# Substitutions in a nanobody against a leucine-rich repeat protein

The target is a leucine-rich repeat domain-containing protein from Nostocales.

Target sequence: MTEAELLQVIEKAARDGVTKLDLRFNQLSSLPAEIGQLTNLKILRLRGNPLPIPPEILDRPKPGDVKKILNFYFLLQ

Starting nanobody, numbered sequentially along the chain: QVQLQESGGGLVQAGESLRLSCAASGGTISNYVMGWFRQAPGKEREFVASIFAGDGGTYAMDFVKGRFTISRDNSKNTLYLQMNSLKPEDTAVYYCAAQGEISSRGYIRWKTYWGQGTQVTVSS

All structures and effects on binding described here are computed, not measured.

## Candidate 1

Problem: The binder's CDR3 residue Gln99 lies against target Asn71 and Leu75. What does Q99K do?

Solution: It is expected to reduce affinity greatly, so the starting design remains the reference, the best design so far. No reliable complex is predicted, perhaps because lysine's charge is costly to bury beside a leucine.

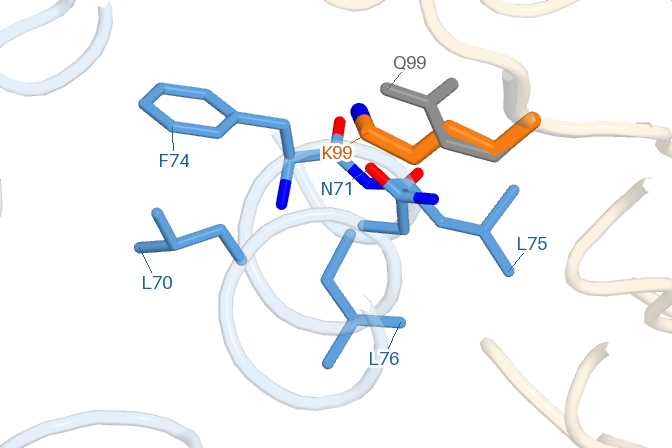
Q99K is overlaid on the reference pose, with the old side chain gray, the new one orange, and target residues including Asn71 and Leu75 blue. These views use one predicted model apiece and draw its polar contacts as dashes; the description keeps to bonds found in a majority of the models.

## Candidate 2

Problem: Binder Val33 in CDR1 touches target Asn71, and Tyr107 in CDR3 touches target Gln37. How does V33Y/Y107N fare?

Solution: This candidate is expected to be a much weaker binder, and its placement is uncertain. Crowding by Tyr33, loss of the ring at 107, or both could be responsible.

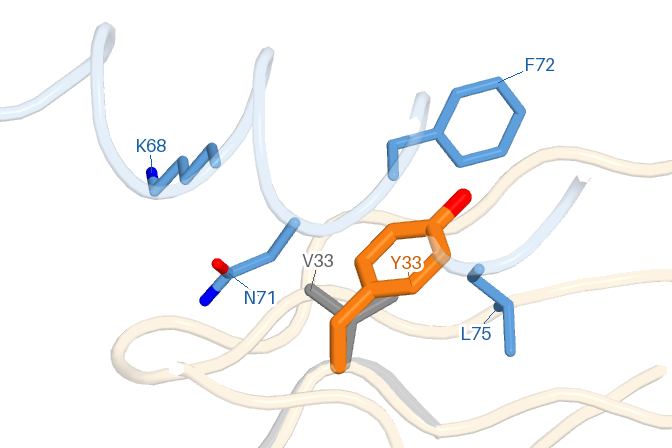
V33Y is overlaid on the reference pose near target Asn71, Phe72 and Leu75.

## Candidate 3

Problem: Gly57 in CDR2 makes no consistent contact with the target. What follows from G57E?

Solution: The substitution is expected to enhance affinity and joins the reference. Glu57 forms salt bridges with target Arg60 and Lys68, and binder Gln99 gains a hydrogen bond to the backbone of target Phe74. Pairing an acid with two basic side chains probably explains the gain.

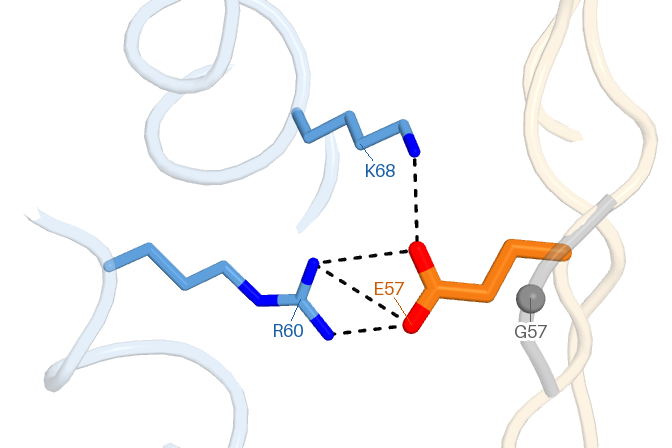
G57E is shown with target Arg60 and Lys68.

## Candidate 4

Problem: Binder Val33 meets target Asn71, while Ser103 in CDR3 has no stable partner. What is the effect of V33M/S103R?

Solution: A stronger binder is expected, and both substitutions are carried forward. Met33 reaches target Asn71, Phe72 and Leu75, whereas Arg103 only grazes target Thr39. Binder Gln99 gains a hydrogen bond to the backbone of target Asn71, though binder Ser50 and Glu101 lose packing. Methionine's longer nonpolar chain may help, but neither substitution is tested alone.

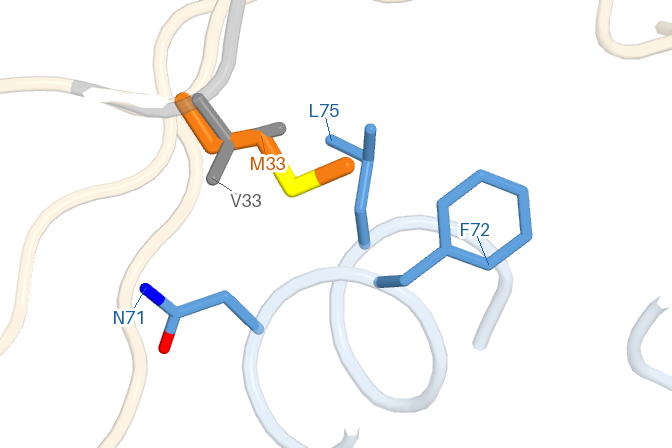
V33M is shown with target Asn71, Phe72 and Leu75.

## Candidate 5

Problem: Ser50 in CDR2 brushes target Phe72 and Leu75, and Gly106 in CDR3 brushes target Thr39. How does S50N/G106Y compare?

Solution: Affinity is expected to stay about the same, and the reference stands. Asn50 rests against target Phe72, Tyr106 skims target Gly36, Gln37 and Thr39, and binder Phe37 and Glu101 gain packing. These added contacts bring no evident benefit.

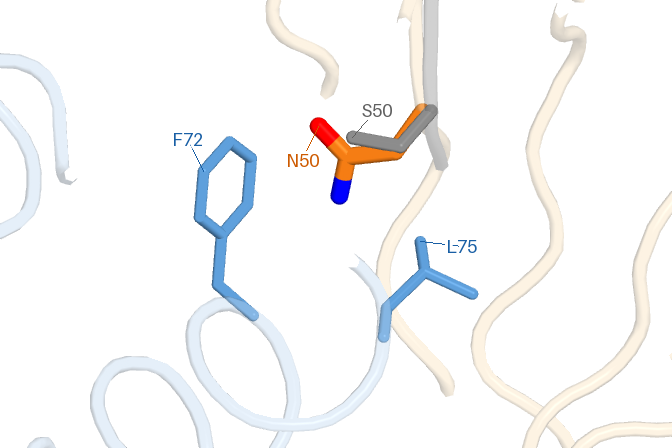
S50N is shown with target Phe72 and Leu75.

## Candidate 6

Problem: Tyr59 in CDR2 covers target Pro54, Glu56, Ile57 and Phe72. Trp110 in CDR3 nestles among target Ile35, Gly36, Leu70, Asn71 and Phe74, hydrogen-bonding to Asn71. What does Y59F/W110L do?

Solution: The pair is expected to reduce affinity and is dropped. Phe59 loses target Ile57, Leu110 keeps only target Asn71 and Phe74, and binder Ile108 loses packing against target Gly36. Leucine cannot make the indole's hydrogen bond and probably underfills its site, though either substitution could contribute.

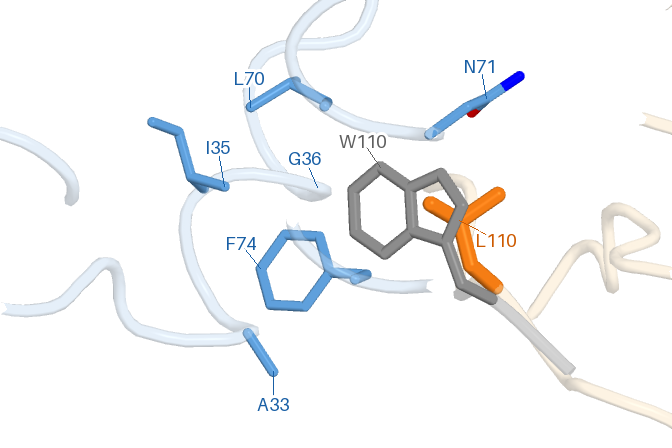
W110L is shown with target Ile35, Gly36, Leu70, Asn71 and Phe74.

## Candidate 7

Problem: Asp55 in CDR2 forms a salt bridge with target Lys68. What happens with D55Y?

Solution: A far weaker binder is expected, with no dependable bound structure. Tyrosine removes the charge pair, and its bulk may also fit poorly.

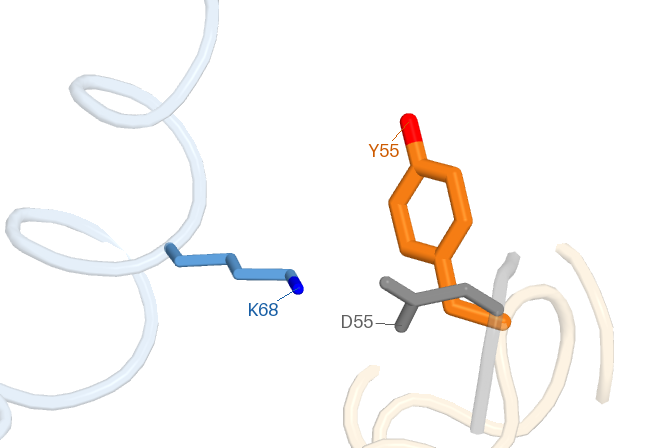
D55Y is overlaid on the reference pose beside target Lys68.

## Candidate 8

Problem: Binder Trp110 spans two target helices, one bearing Ile35 and Gly36, the other Leu70, Asn71 and Phe74. How does W110G fare?

Solution: It is expected to reduce affinity sharply. Gly110 makes no lasting contact, binder Gln99 loses its hydrogen bond to target Asn71, and binder Ile108 loses packing against target Gly36. The indole seems both to fill this site and to support its neighbors.

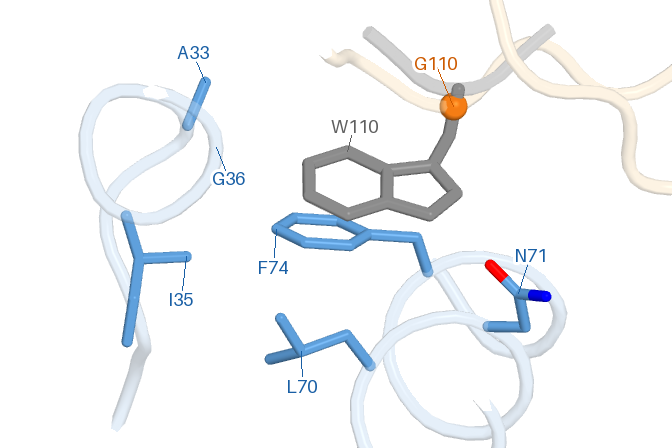
W110G is shown with target Ile35, Gly36, Leu70, Asn71 and Phe74.

## Candidate 9

Problem: Binder Asp55 pairs with target Lys68, and binder Trp110 hydrogen-bonds to target Asn71 amid nonpolar contacts. What results from D55W/W110L?

Solution: The candidate is expected to be a much weaker binder and cannot be placed reliably. Disrupting a salt bridge and an aromatic anchor together is the likely cause.

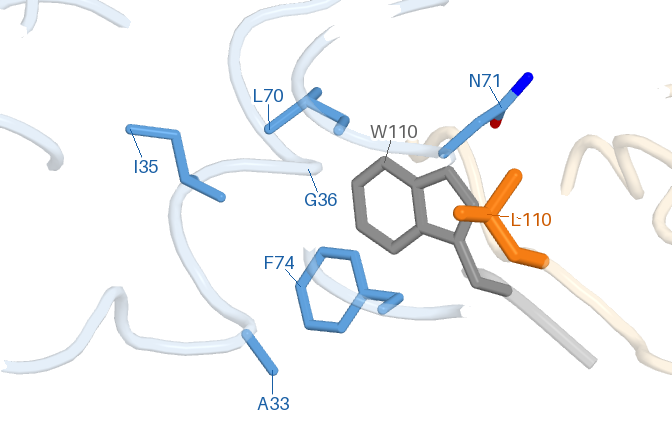
W110L is shown near target Ile35, Leu70, Asn71 and Phe74.

## Candidate 10

Problem: Binder Asp55 offers its carboxylate to target Lys68. What does D55A do?

Solution: It is expected to reduce affinity. Ala55 has no steady partner, which suggests that the salt bridge matters. The penalty is smaller than with tyrosine, so bulk here probably carries an extra cost.

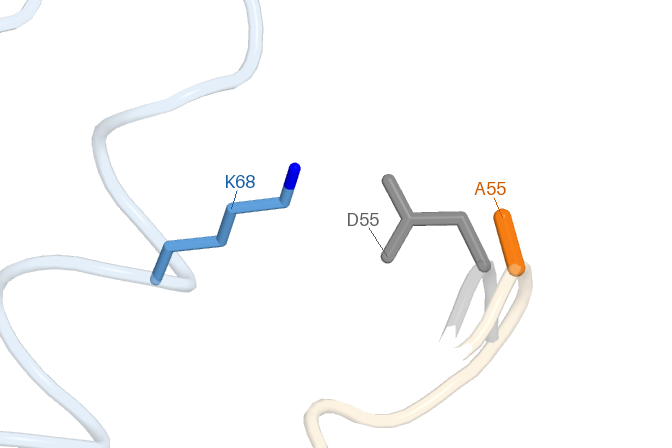
D55A is shown with target Lys68.

## Candidate 11

Problem: Binder Gln99 touches target Asn71 and Leu75 and hydrogen-bonds to the Asn71 backbone. How does Q99L compare?

Solution: This candidate is expected to be a stronger binder and becomes the reference. Leu99 contacts target Asn71, Phe74 and Leu75, while binder Trp110 loses packing against Asn71 but keeps its hydrogen bond. Covering this largely hydrophobic helix face apparently outweighs glutamine's polar bond.

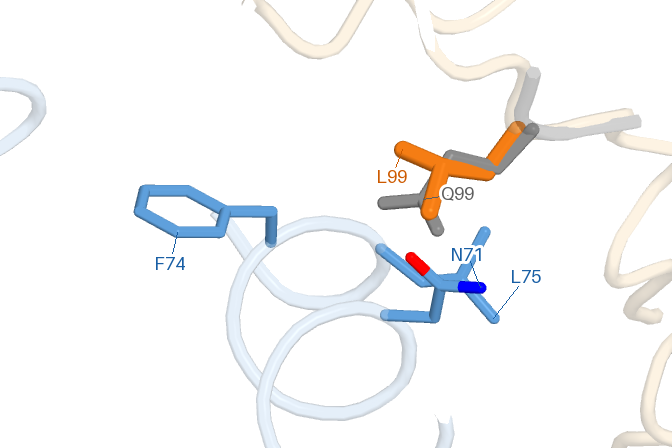
Q99L is shown with target Asn71, Phe74 and Leu75.

## Candidate 12

Problem: Phe52 in CDR2 lies against target Ile57, Lys68 and Phe72, and binder Leu99 against target Asn71, Phe74 and Leu75. What follows from F52G/L99V?

Solution: Weaker binding is expected. Val99 retains all three partners, while Gly52 keeps none. Despite small contact gains elsewhere, the missing ring probably costs too much, although valine's share cannot be separated.

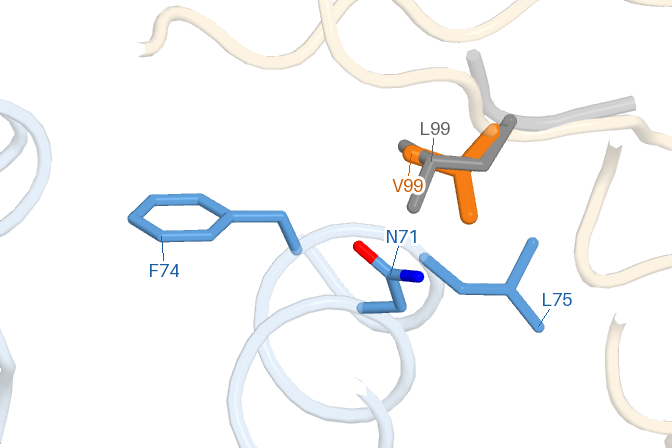
L99V is shown with target Asn71, Phe74 and Leu75.

## Candidate 13

Problem: Ile108 in CDR3 touches target Gly36 and Thr39 and shares a backbone hydrogen bond with Gly36. Binder Trp110 bridges the two target helices nearby. What is the effect of I108F/W110F?

Solution: Together they are expected to reduce affinity. Phe108 keeps only the backbone bond, and Phe110 touches only target Phe74. Shape and hydrogen bonding seem to matter here beyond hydrophobicity alone.

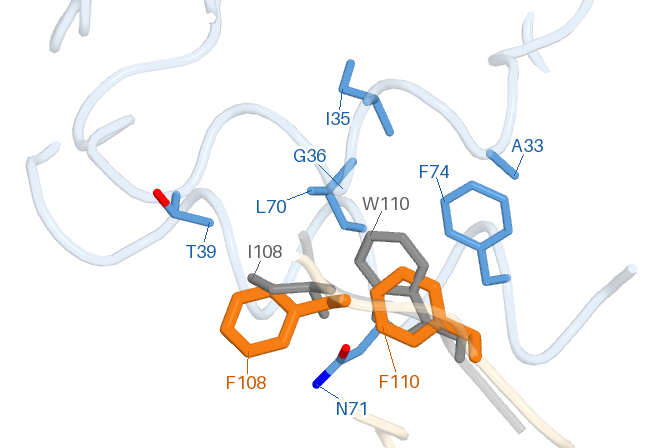
I108F/W110F is shown with target Gly36, Thr39, Asn71 and Phe74.

## Candidate 14

Problem: Gly35 in CDR1 just reaches target Leu75. What happens with G35A?

Solution: Little change in affinity is expected, so glycine stays. Ala35 settles against target Leu75, and binder Phe37, Phe47 and Trp110 gain contacts, but binder Tyr59 loses target Ile57. The methyl group appears to be merely tolerated.

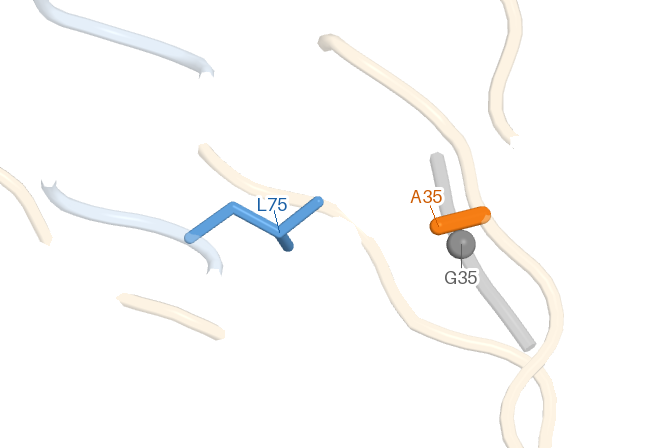
G35A is shown with target Leu75.

## Candidate 15

Problem: Binder Tyr59 rests on target Pro54, Glu56, Ile57 and Phe72. How does Y59F fare alone?

Solution: It is expected to bind about as well as the reference, which is retained. Phe59 keeps every partner except target Ile57. The hydroxyl thus seems dispensable, pointing to W110L as the main liability in candidate 6.

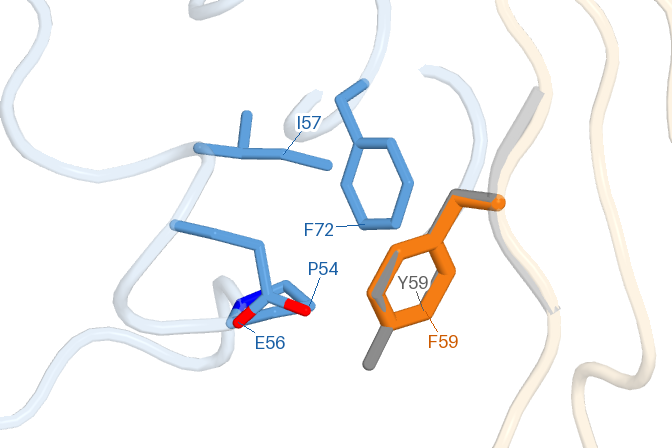
Y59F is shown with target Pro54, Glu56, Ile57 and Phe72.

## Candidate 16

Problem: Binder Ser50 makes only glancing contact with target Phe72 and Leu75. What does S50F do?

Solution: The result is expected to be a weaker binder. Phe50 contacts target Ile57 and Phe72, but binder Phe52 and Tyr59 both lose their hold on Phe72. The new ring probably displaces two well-placed ones.

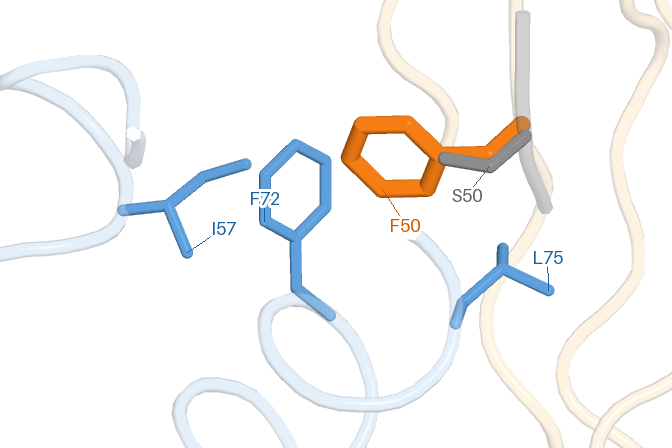
S50F is shown with target Ile57, Phe72 and Leu75.

## Candidate 17

Problem: Binder Met33 covers target Asn71, Phe72 and Leu75, and Glu101 in CDR3 forms a salt bridge with target Lys67. How does M33L/E101V compare?

Solution: Affinity is expected to be essentially unchanged, and the pair is not adopted. Leu33 keeps the same partners, while Val101 gives up the salt bridge and grazes target Asn71. Binder Leu99 loses target Phe74 as binder Phe37 and Trp110 gain packing. The bridge may contribute little, or its loss may be offset.

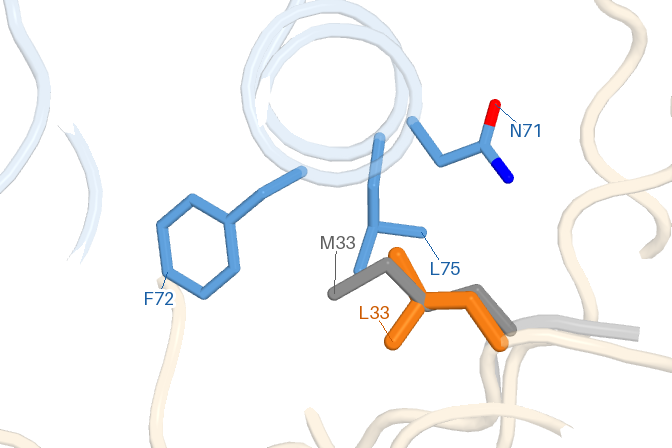
M33L is shown with target Asn71, Phe72 and Leu75.

## What this target wants from a binder

The best design is candidate 11, which carries V33M/G57E/Q99L/S103R. Its interface is modelled with confidence, and it is expected to be a far stronger binder than the starting nanobody.

Final sequence: QVQLQESGGGLVQAGESLRLSCAASGGTISNYMMGWFRQAPGKEREFVASIFAGDGETYAMDFVKGRFTISRDNSKNTLYLQMNSLKPEDTAVYYCAALGEIRSRGYIRWKTYWGQGTQVTVSS

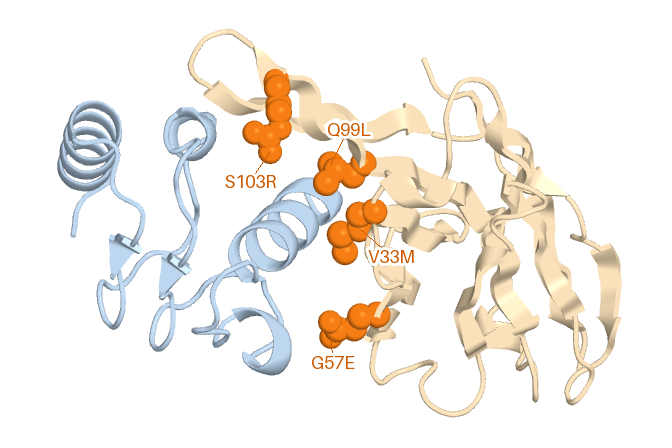
The final complex shows the target in pale blue and the binder in pale orange, with side chains that differ from the start as orange spheres.

The predictions favor nonpolar cover for the target helix from Asn71 to Leu76. The binder supplies it with leucine at 99, methionine or perhaps leucine at 33, framework Phe37 and Phe47, and aromatic rings at 52 and 59. They also favor Trp110 between the two target helices, hydrogen-bonded to target Asn71, with binder Ile108 alongside. Acidic side chains at binder positions 55 and 57 suit the basic patch of target Lys68 and Arg60, while the salt bridge from binder Glu101 looks less important.

The predictions argue against lysine at binder position 99, a smaller side chain at 110, loss of the acid at 55, and a bulky ring at 50. Tyrosine at 33 and glycine at 52 also look unfavorable, though each is seen only alongside another substitution.